# A nanobody against a Bradyrhizobium response regulator

How do you cover a greasy patch that has acids right beside it? That is the problem posed by our target, a response regulator from Bradyrhizobium, or possibly one domain of it. The site is mostly helical and mixes methionines, valine and isoleucines with aspartates and glutamates, so a binder must bury hydrocarbon without stranding a charge.

The target sequence is: MTLSIFLVEDEAVIRMMIADMVESLGHQIAAEAGDIDPALELARSAAFDFAIIDMNLHGLMSFPIADAIAARHIPFIFASGYDSARAADRHQKVLVLQKPFTIDRLQSAIHEAVQAQRN

We start from this nanobody: QVQLVESGGGLVQAGGSLRLSCAASGYTSTIRIMGWFRQAPGKEREGVAAMRSRSGETLYADSVKGRFTISRDKGKNTVYLQMDSLKPEDTATYYCAALEIGPTLSSRIHWGQGTQVTVSS

Computed backbone of the complex, before any changes:
Amino acid sequence: MTLSIFLVEDEAVIRMMIADMVESLGHQIAAEAGDIDPALELARSAAFDFAIIDMNLHGLMSFPIADAIAARHIPFIFASGYDSARAADRHQKVLVLQKPFTIDRLQSAIHEAVQAQRN
Amino acid sequence: QVQLVESGGGLVQAGGSLRLSCAASGYTSTIRIMGWFRQAPGKEREGVAAMRSRSGETLYADSVKGRFTISRDKGKNTVYLQMDSLKPEDTATYYCAALEIGPTLSSRIHWGQGTQVTVSS
Repeated sequence: MTLSIFLVEDEAVIRMMIADMVESLGHQIAAEAGDIDPALELARSAAFDFAIIDMNLHGLMSFPIADAIAARHIPFIFASGYDSARAADRHQKVLVLQKPFTIDRLQSAIHEAVQAQRN
Repeated sequence: QVQLVESGGGLVQAGGSLRLSCAASGYTSTIRIMGWFRQAPGKEREGVAAMRSRSGETLYADSVKGRFTISRDKGKNTVYLQMDSLKPEDTATYYCAALEIGPTLSSRIHWGQGTQVTVSS
């Protein structure tokens, strides 16, 4: 199954690395963003099947982006350096993938998130 | 196992240049991206420049575009960071990094030990 993925990550080199992992799994990057405002616009309007959202963008939490994606009923996961307590408060059922992660953990997280959305 | 060793750091005056090198030992065709990160005291590590191994495509942080150039040797086991027009804000420990994706879809980011770059006014 090939997903069209929206990727939000403020660190450009890390974003390139995650995109490479996504492509290695046979998925496609539909859109990328590094800042909250462009990410929020894409979250509301762009066509994608799945999203990977860094929890912290330039020191700000990405919850408005996650809210917009959830409102569209599109599955997503968070990537985080370890501040999952805030994700548990608002999006407590959303998988949080701790950075740094391996491609096999990314694959499992995507699969689990897609399956959870269908229930 | 891939190991990365940086060299070329030092003390330089503003406006000067340095060239960093990162020698990869144990390098394999499973390395997908090589790049440079930096970390100033009290700040988080940030990406500076990266290069895809297959295509040679490069990416730069906005703060260094036009001043820094990432390159590699013909063997693809050494990457370089040419740093021109250096500013005091470029003072940091610079780390080489490599993304490896293995044949069983295992992956890892390899880090070097870092090399210090200090830019004085």

Residues are numbered sequentially along each chain, without an antibody numbering scheme. The effect of each replacement is inferred from how a prediction rates the interface, so structures and outcomes alike are computed, not measured.

At the outset, the binder's Ile33, Leu99, Ile101 and Ile109 cover the target's Met16, Met17 and Met21. Its Phe37, Ala50 and Leu59 gather around target Ala12, Val13 and Ile14, while its Arg32 and Arg52 form salt bridges with target Asp20. Each step modifies the best design so far.

## CDR3, CDR1 and the methionine patch

We begin with Ile101Lys in CDR3, which ranks worse than the starting design. The isoleucine rests against target Met21 and Ile103, whereas the lysine variant cannot be placed reliably. A charge is probably unwelcome between these nonpolar side chains, so we keep isoleucine.

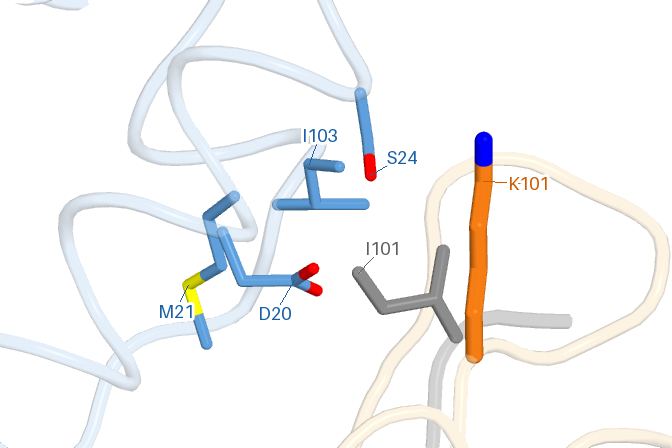
Ile101Lys near target Asp20, Met21, Ser24 and Ile103, with the old side chain gray, the new one orange and target residues blue. Here and below, any dashes link polar atoms that lie close in one sampled model; the discussion ignores those that don't recur across predictions.

Next door, Gly102Thr gives a predicted gain and becomes the best design so far. Neither residue touches the target consistently, so contacts do not explain it. Threonine allows fewer backbone conformations than glycine and may steady the loop.

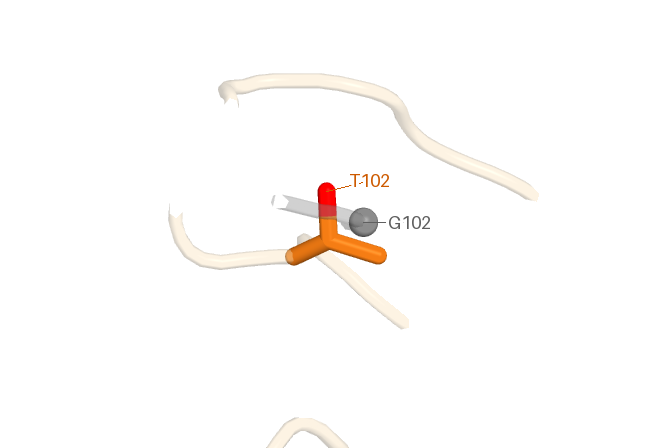
Gly102Thr, with no target residue close enough to draw.

Ile33Val + Thr104Ser scores above that design, and both replacements are carried forward. The smaller valine in CDR1 still meets target Met16, Met17 and Asp20, while binder position 104 has no steady contact either way. Binder Arg52 now also lies against Asp20, and binder Leu99 reaches Met21. Losing a carbon may let these neighbors settle in, but the two replacements share the credit.

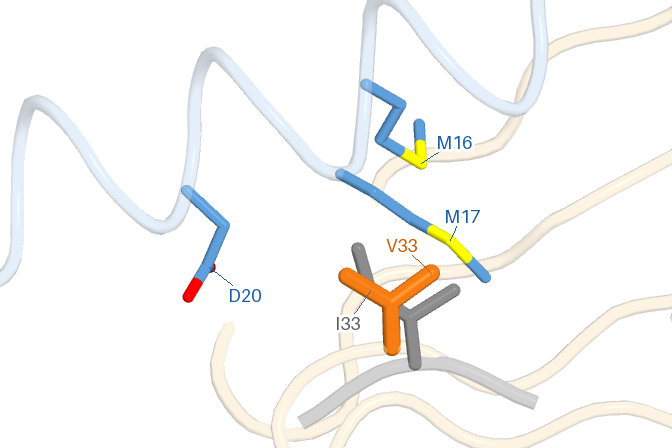
Ile33Val beside target Met16, Met17 and Asp20.

Ser107Val brings a large predicted loss. This CDR3 serine touches target Ile103 and hydrogen-bonds to its backbone; with valine, no dependable binding mode emerges. Valine has no hydroxyl and adds a branch, and either could be the trouble. Serine stays.

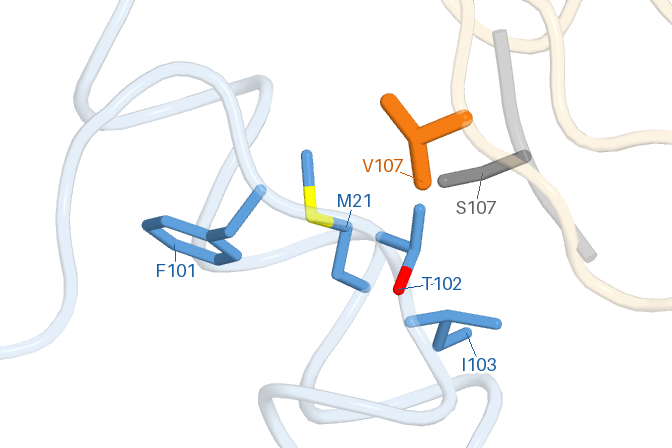
Ser107Val near target Met21, Phe101, Thr102 and Ile103.

## CDR2 and the helix around target Val13

Ala50Lys + Leu59Phe ranks far worse, and we drop it. Binder Ala50 sits against target Val13, and binder Leu59 against Ala12 and Met16, but the variant's placement is uncertain. A long cation and an aromatic ring may each be too much for this nonpolar corner.

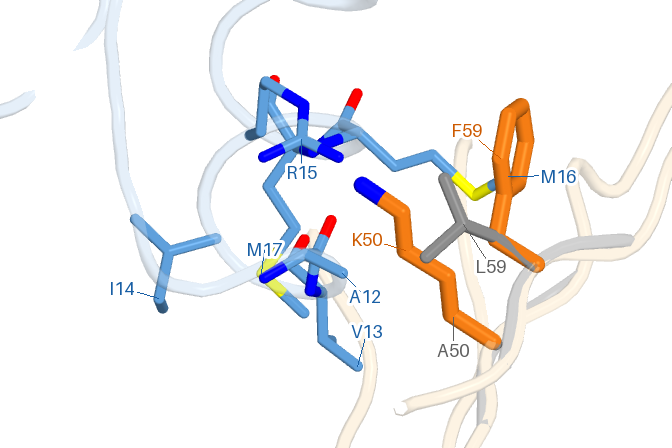
Ala50Lys + Leu59Phe laid onto the earlier design's pose, with target residues Ala12 through Met17.

Thr58Phe + Leu99Trp also underperforms badly in silico. Binder position 58 only grazes target Met16 either way, and the tryptophan keeps leucine's contacts with Met17 and Met21. Binder Leu59 gains target Val13, but Arg52 loses its salt bridge, Val33 leaves target Asp20, and Ser107 no longer packs against target Ile103. Perhaps the bulky ring shifts its neighbors.

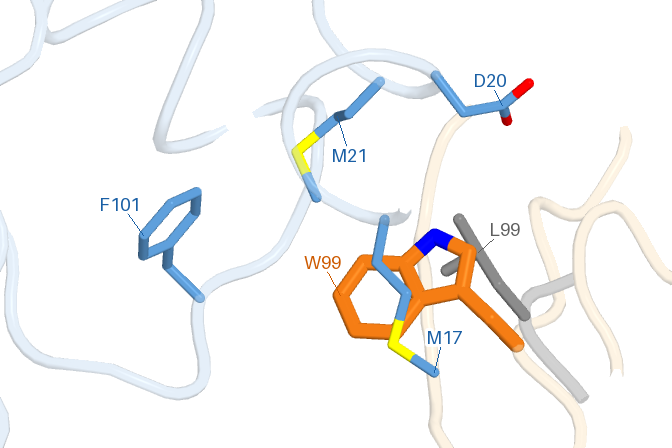
Leu99Trp among target Met17, Asp20, Met21 and Phe101.

Ser55Gly scores about level with the best design so far and is not adopted. Neither residue at this CDR2 position holds a contact with the target, which fits the indifference.

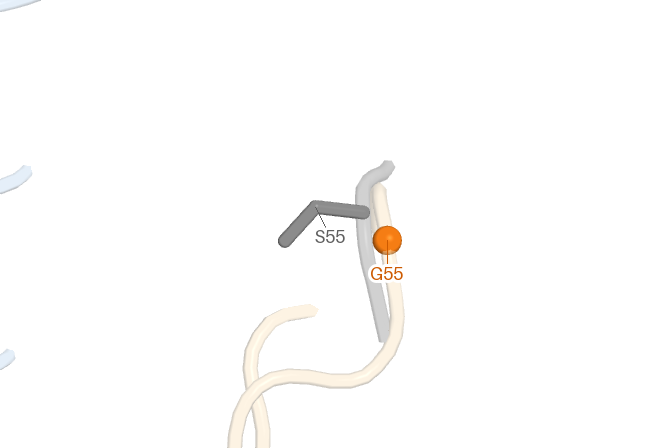
Ser55Gly, with no target residue within drawing range.

Thr58Val + Leu59Val yields a large predicted gain, and we build on it from here. Position 58 still just brushes target Met16, but Val59 adds Val13 to leucine's contacts with Ala12 and Met16. A short, branched side chain may nest better against this helix, and valine suits a beta strand, though we cannot separate the two replacements. The gain comes even as binder Leu105 eases away from target Ile103, and binder Ile109 from Met17.

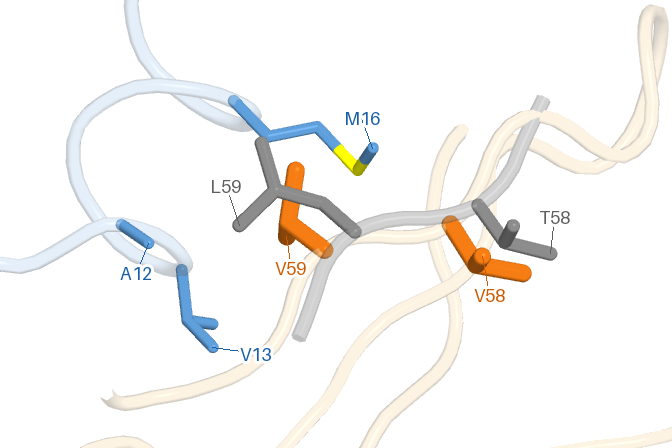
Thr58Val + Leu59Val alongside target Ala12, Val13 and Met16.

Val59Leu + Ile101Leu scores far below this new design. Val59 covers target Ala12, Val13 and Met16, and Ile101 now covers Met21, Ser24 and Ile103; with the leucines, the prediction finds no convincing arrangement. Both positions remain hydrophobic, which suggests that shape matters at one or both.

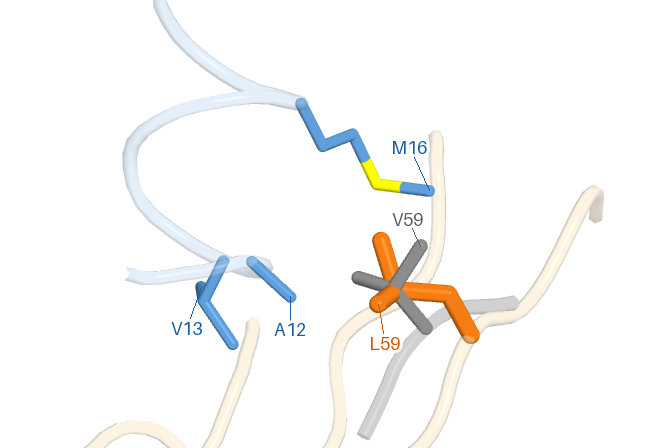
Val59Leu next to target Ala12, Val13 and Met16.

## Target Asp20 and its surroundings

With Val33Ile + Leu105Gly, we see a large predicted loss. Isoleucine touches the same target residues as valine, but binder Arg52 stops packing against Asp20. In CDR3, glycine gives up leucine's glancing contacts with target Ser24, Leu25 and Gln107. Crowding in CDR1 or a looser CDR3 could be responsible.

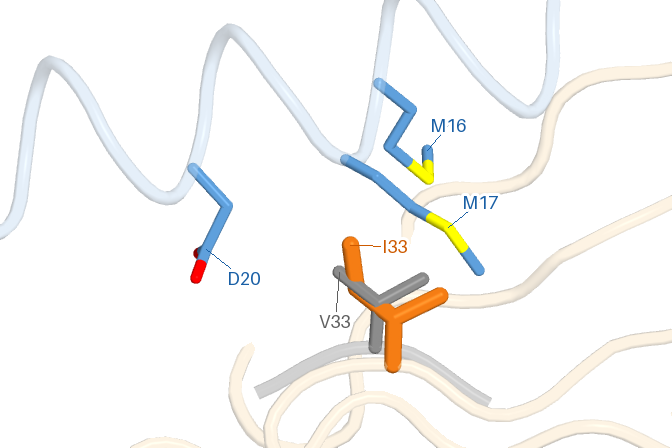
Val33Ile facing target Met16, Met17 and Asp20.

Val59Met + Ser107Thr ranks far worse. Threonine preserves the hydrogen bond to target Ile103 and adds contact with Thr102, and binder Leu105 closes on Ile103. Methionine, however, misses target Val13, and binder Arg52 loses both packing and salt bridge with Asp20. Retaining that hydrogen bond is evidently not enough to save this pair.

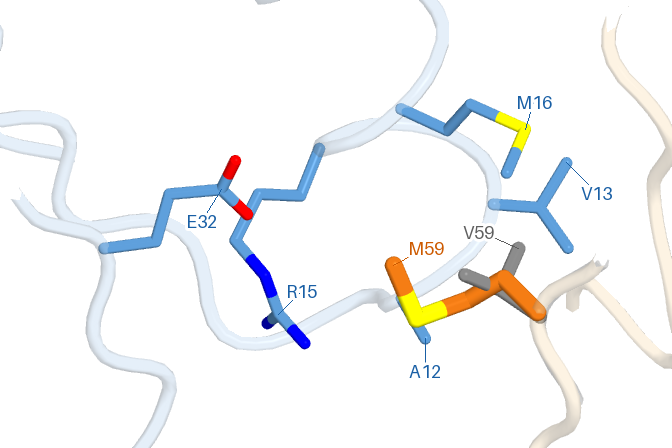
Val59Met near target Ala12, Val13, Arg15, Met16 and Glu32.

Arg52Lys + Leu99Asp heavily underperforms in silico. The arginine by now forms salt bridges with target Asp20 and Glu23; lysine, lacking its broad guanidinium group, keeps only the contact with Met16. The new aspartate loses target Met21 and brings a negative charge close to Asp20, from which binder Val33 also separates. We have probably traded attraction for repulsion.

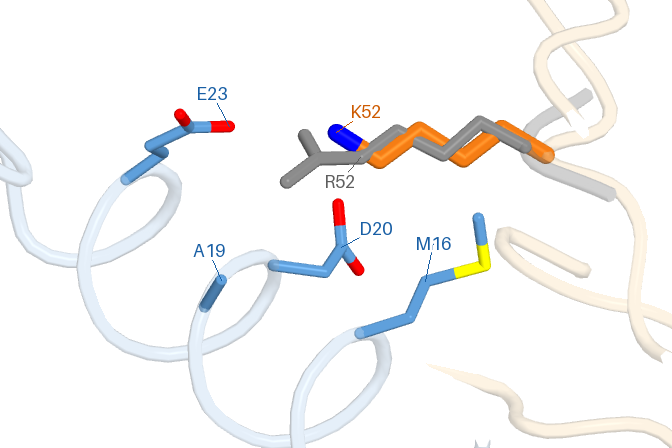
Arg52Lys with target Met16, Ala19, Asp20 and Glu23.

Val33Leu + Ile101Met scores well below the best design so far. Methionine retains isoleucine's partners, and binder Leu105 gains target Ile103, but neither Leu33 nor Arg52 packs against target Asp20. Leucine's different branching or methionine's flexibility may spoil the fit.

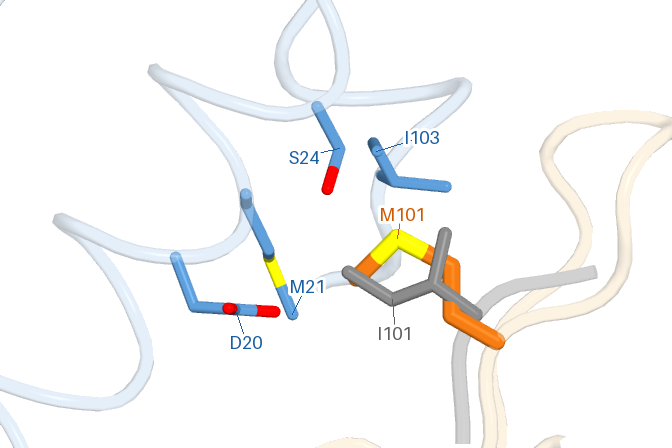
Ile101Met beside target Asp20, Met21, Ser24 and Ile103.

For Glu57Trp + Leu99Asp, the predicted loss is again large. In CDR2, tryptophan lies against target Met16, as glutamate does. Binder Asp99 once more abandons Met21 and approaches Asp20, while Val33 loses Met16 and Met17 and Arg52 no longer packs on Asp20. An acid in the methionine patch is the natural suspect, although it is never tested alone.

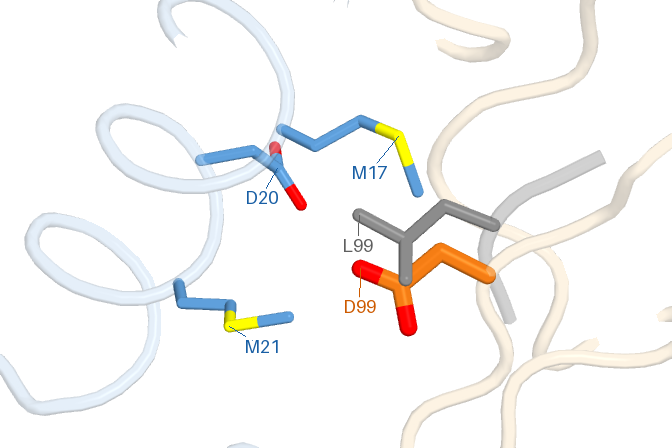
Leu99Asp near target Met17, Asp20 and Met21.

## The flanks and center of the interface

Val59Phe + Ser106Ile ranks much worse. Binder position 106 only skims target Ile103 before and after, though neighboring Leu105 moves onto it. Phenylalanine keeps just Ala12 of valine's three partners, and binder Glu57 loses Met16. Here a larger side chain reaches less of the target, perhaps because it cannot tuck against the helix.

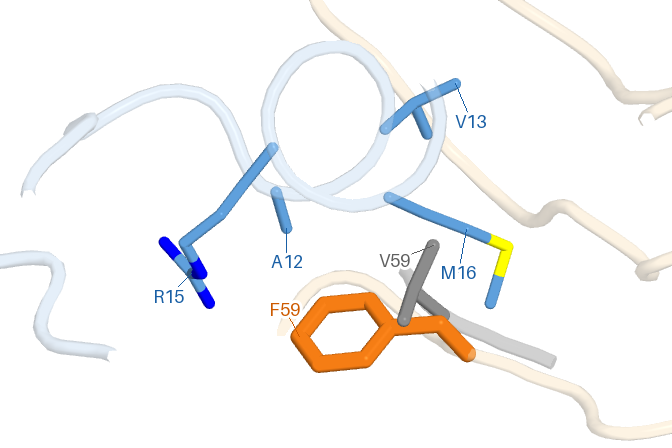
Val59Phe by target Ala12, Val13, Arg15 and Met16.

Val33Ile + Val59Leu restores two starting residues and scores far below the best design so far. Ile33 keeps valine's partners, but Leu59 misses target Val13, and Arg52 stops packing against target Asp20. Since the other adopted replacements remain, at least one of these valines matters to the prediction.

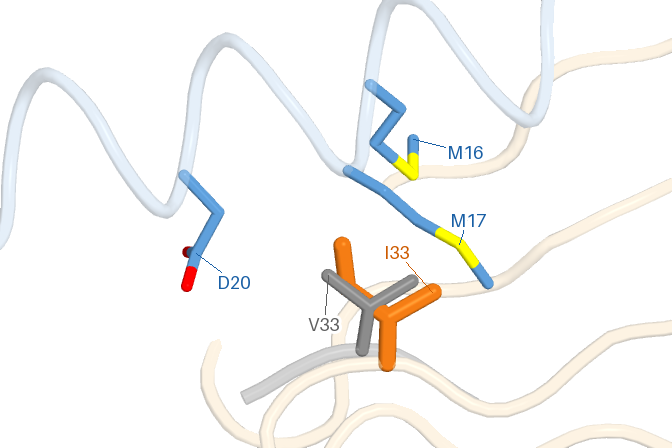
Val33Ile against target Met16, Met17 and Asp20.

Leu105Met + Ile109Leu, both in CDR3, ranks about the same, so we leave it aside. Methionine skims much the same rim as leucine, and Leu109 firms up a faint contact with target Met17. Binder Arg52 loses its packing against Asp20 here too, which warns us against blaming that contact alone for earlier losses.

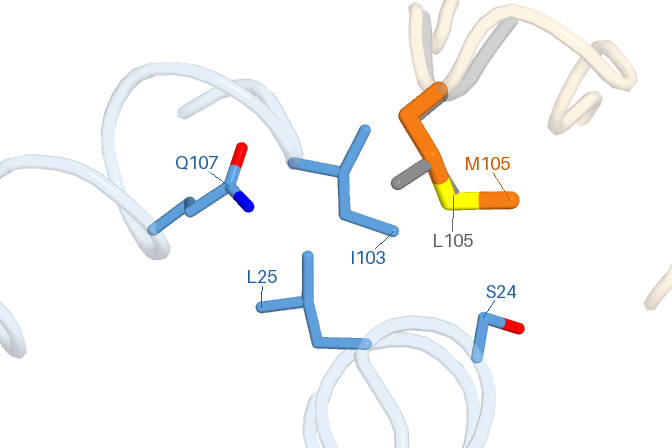
Leu105Met near target Ser24, Leu25, Ile103 and Gln107.

Ala50Phe + Ile101Tyr underperforms by a wide margin in silico. Rings replace the methyl facing target Val13 and the isoleucine over Met21, Ser24 and Ile103, and the complex cannot be modelled with confidence. Either pocket may simply lack the room.

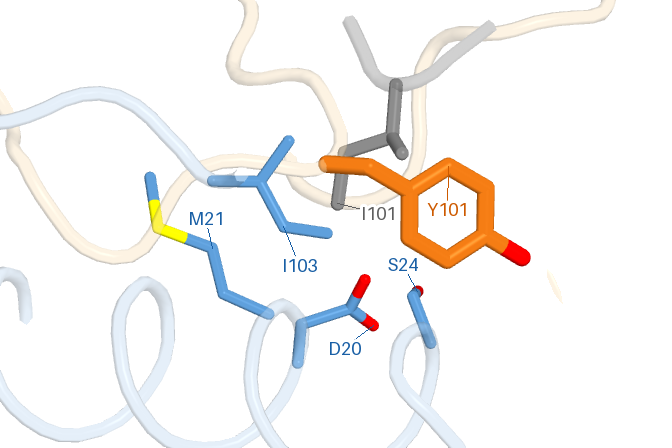
Ala50Phe + Ile101Tyr laid onto the earlier design's pose, showing Ile101Tyr near target Asp20, Met21, Ser24 and Ile103.

Arg32Phe + Leu99Tyr produces a large predicted loss and no trustworthy pose. Phenylalanine cannot supply the CDR1 arginine's salt bridge to target Asp20 or its hydrogen bond to Ser24. Tyrosine, meanwhile, may crowd the spot where leucine meets Met17 and Met21.

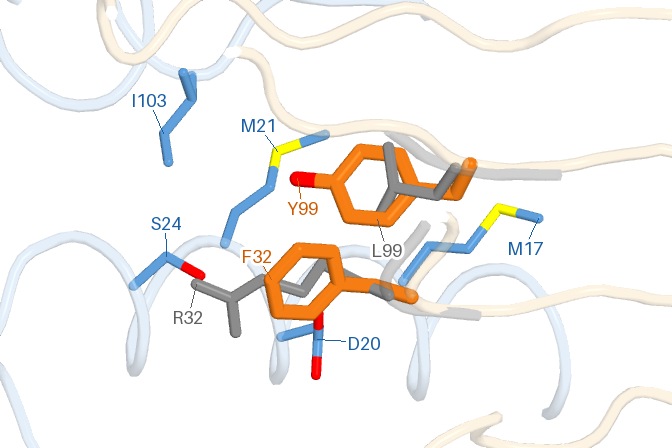
Arg32Phe + Leu99Tyr with target Met17, Asp20, Met21, Ser24 and Ile103.

## What this target wants from a binder

The best design overall carries Ile33Val + Thr58Val + Leu59Val + Gly102Thr + Thr104Ser. It ranks far better than the start, with a confidently predicted interface.

Its sequence is: QVQLVESGGGLVQAGGSLRLSCAASGYTSTIRVMGWFRQAPGKEREGVAAMRSRSGEVVYADSVKGRFTISRDKGKNTVYLQMDSLKPEDTATYYCAALEITPSLSSRIHWGQGTQVTVSS

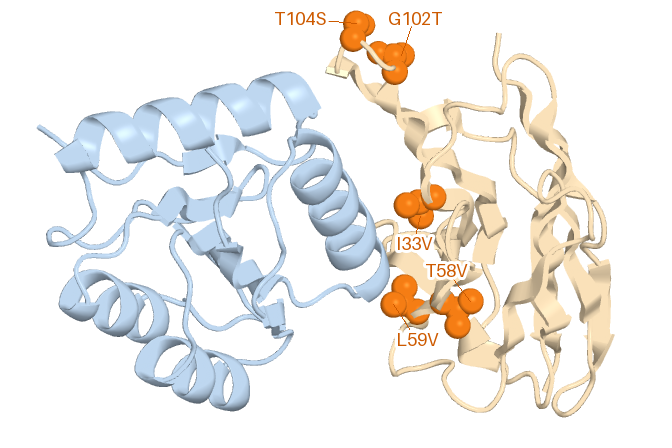
The final complex, with the target pale blue, the binder pale orange and side chains that differ from the start as orange spheres.

The predictions favor compact nonpolar side chains over the hydrophobic patch: binder Val33 and Leu99 on the methionines, Ile101 between target Met21 and Ile103, and Ala50 and Val59 at target Val13. The framework, never varied, adds Phe37 packing and a backbone hydrogen bond from Gly47 to target Glu11.

At the polar edges, they favor binder Arg32 and Arg52 facing target Asp20, and a small hydroxyl-bearing Ser107 at the backbone of target Ile103. Binder Thr102 helps without a steady contact.

They disfavor charges at binder positions 50, 99 and 101, and aromatic rings at 50, 59, 99 and 101, though most of that evidence comes from paired replacements. Predicted binding here seems to reward close fit over added bulk.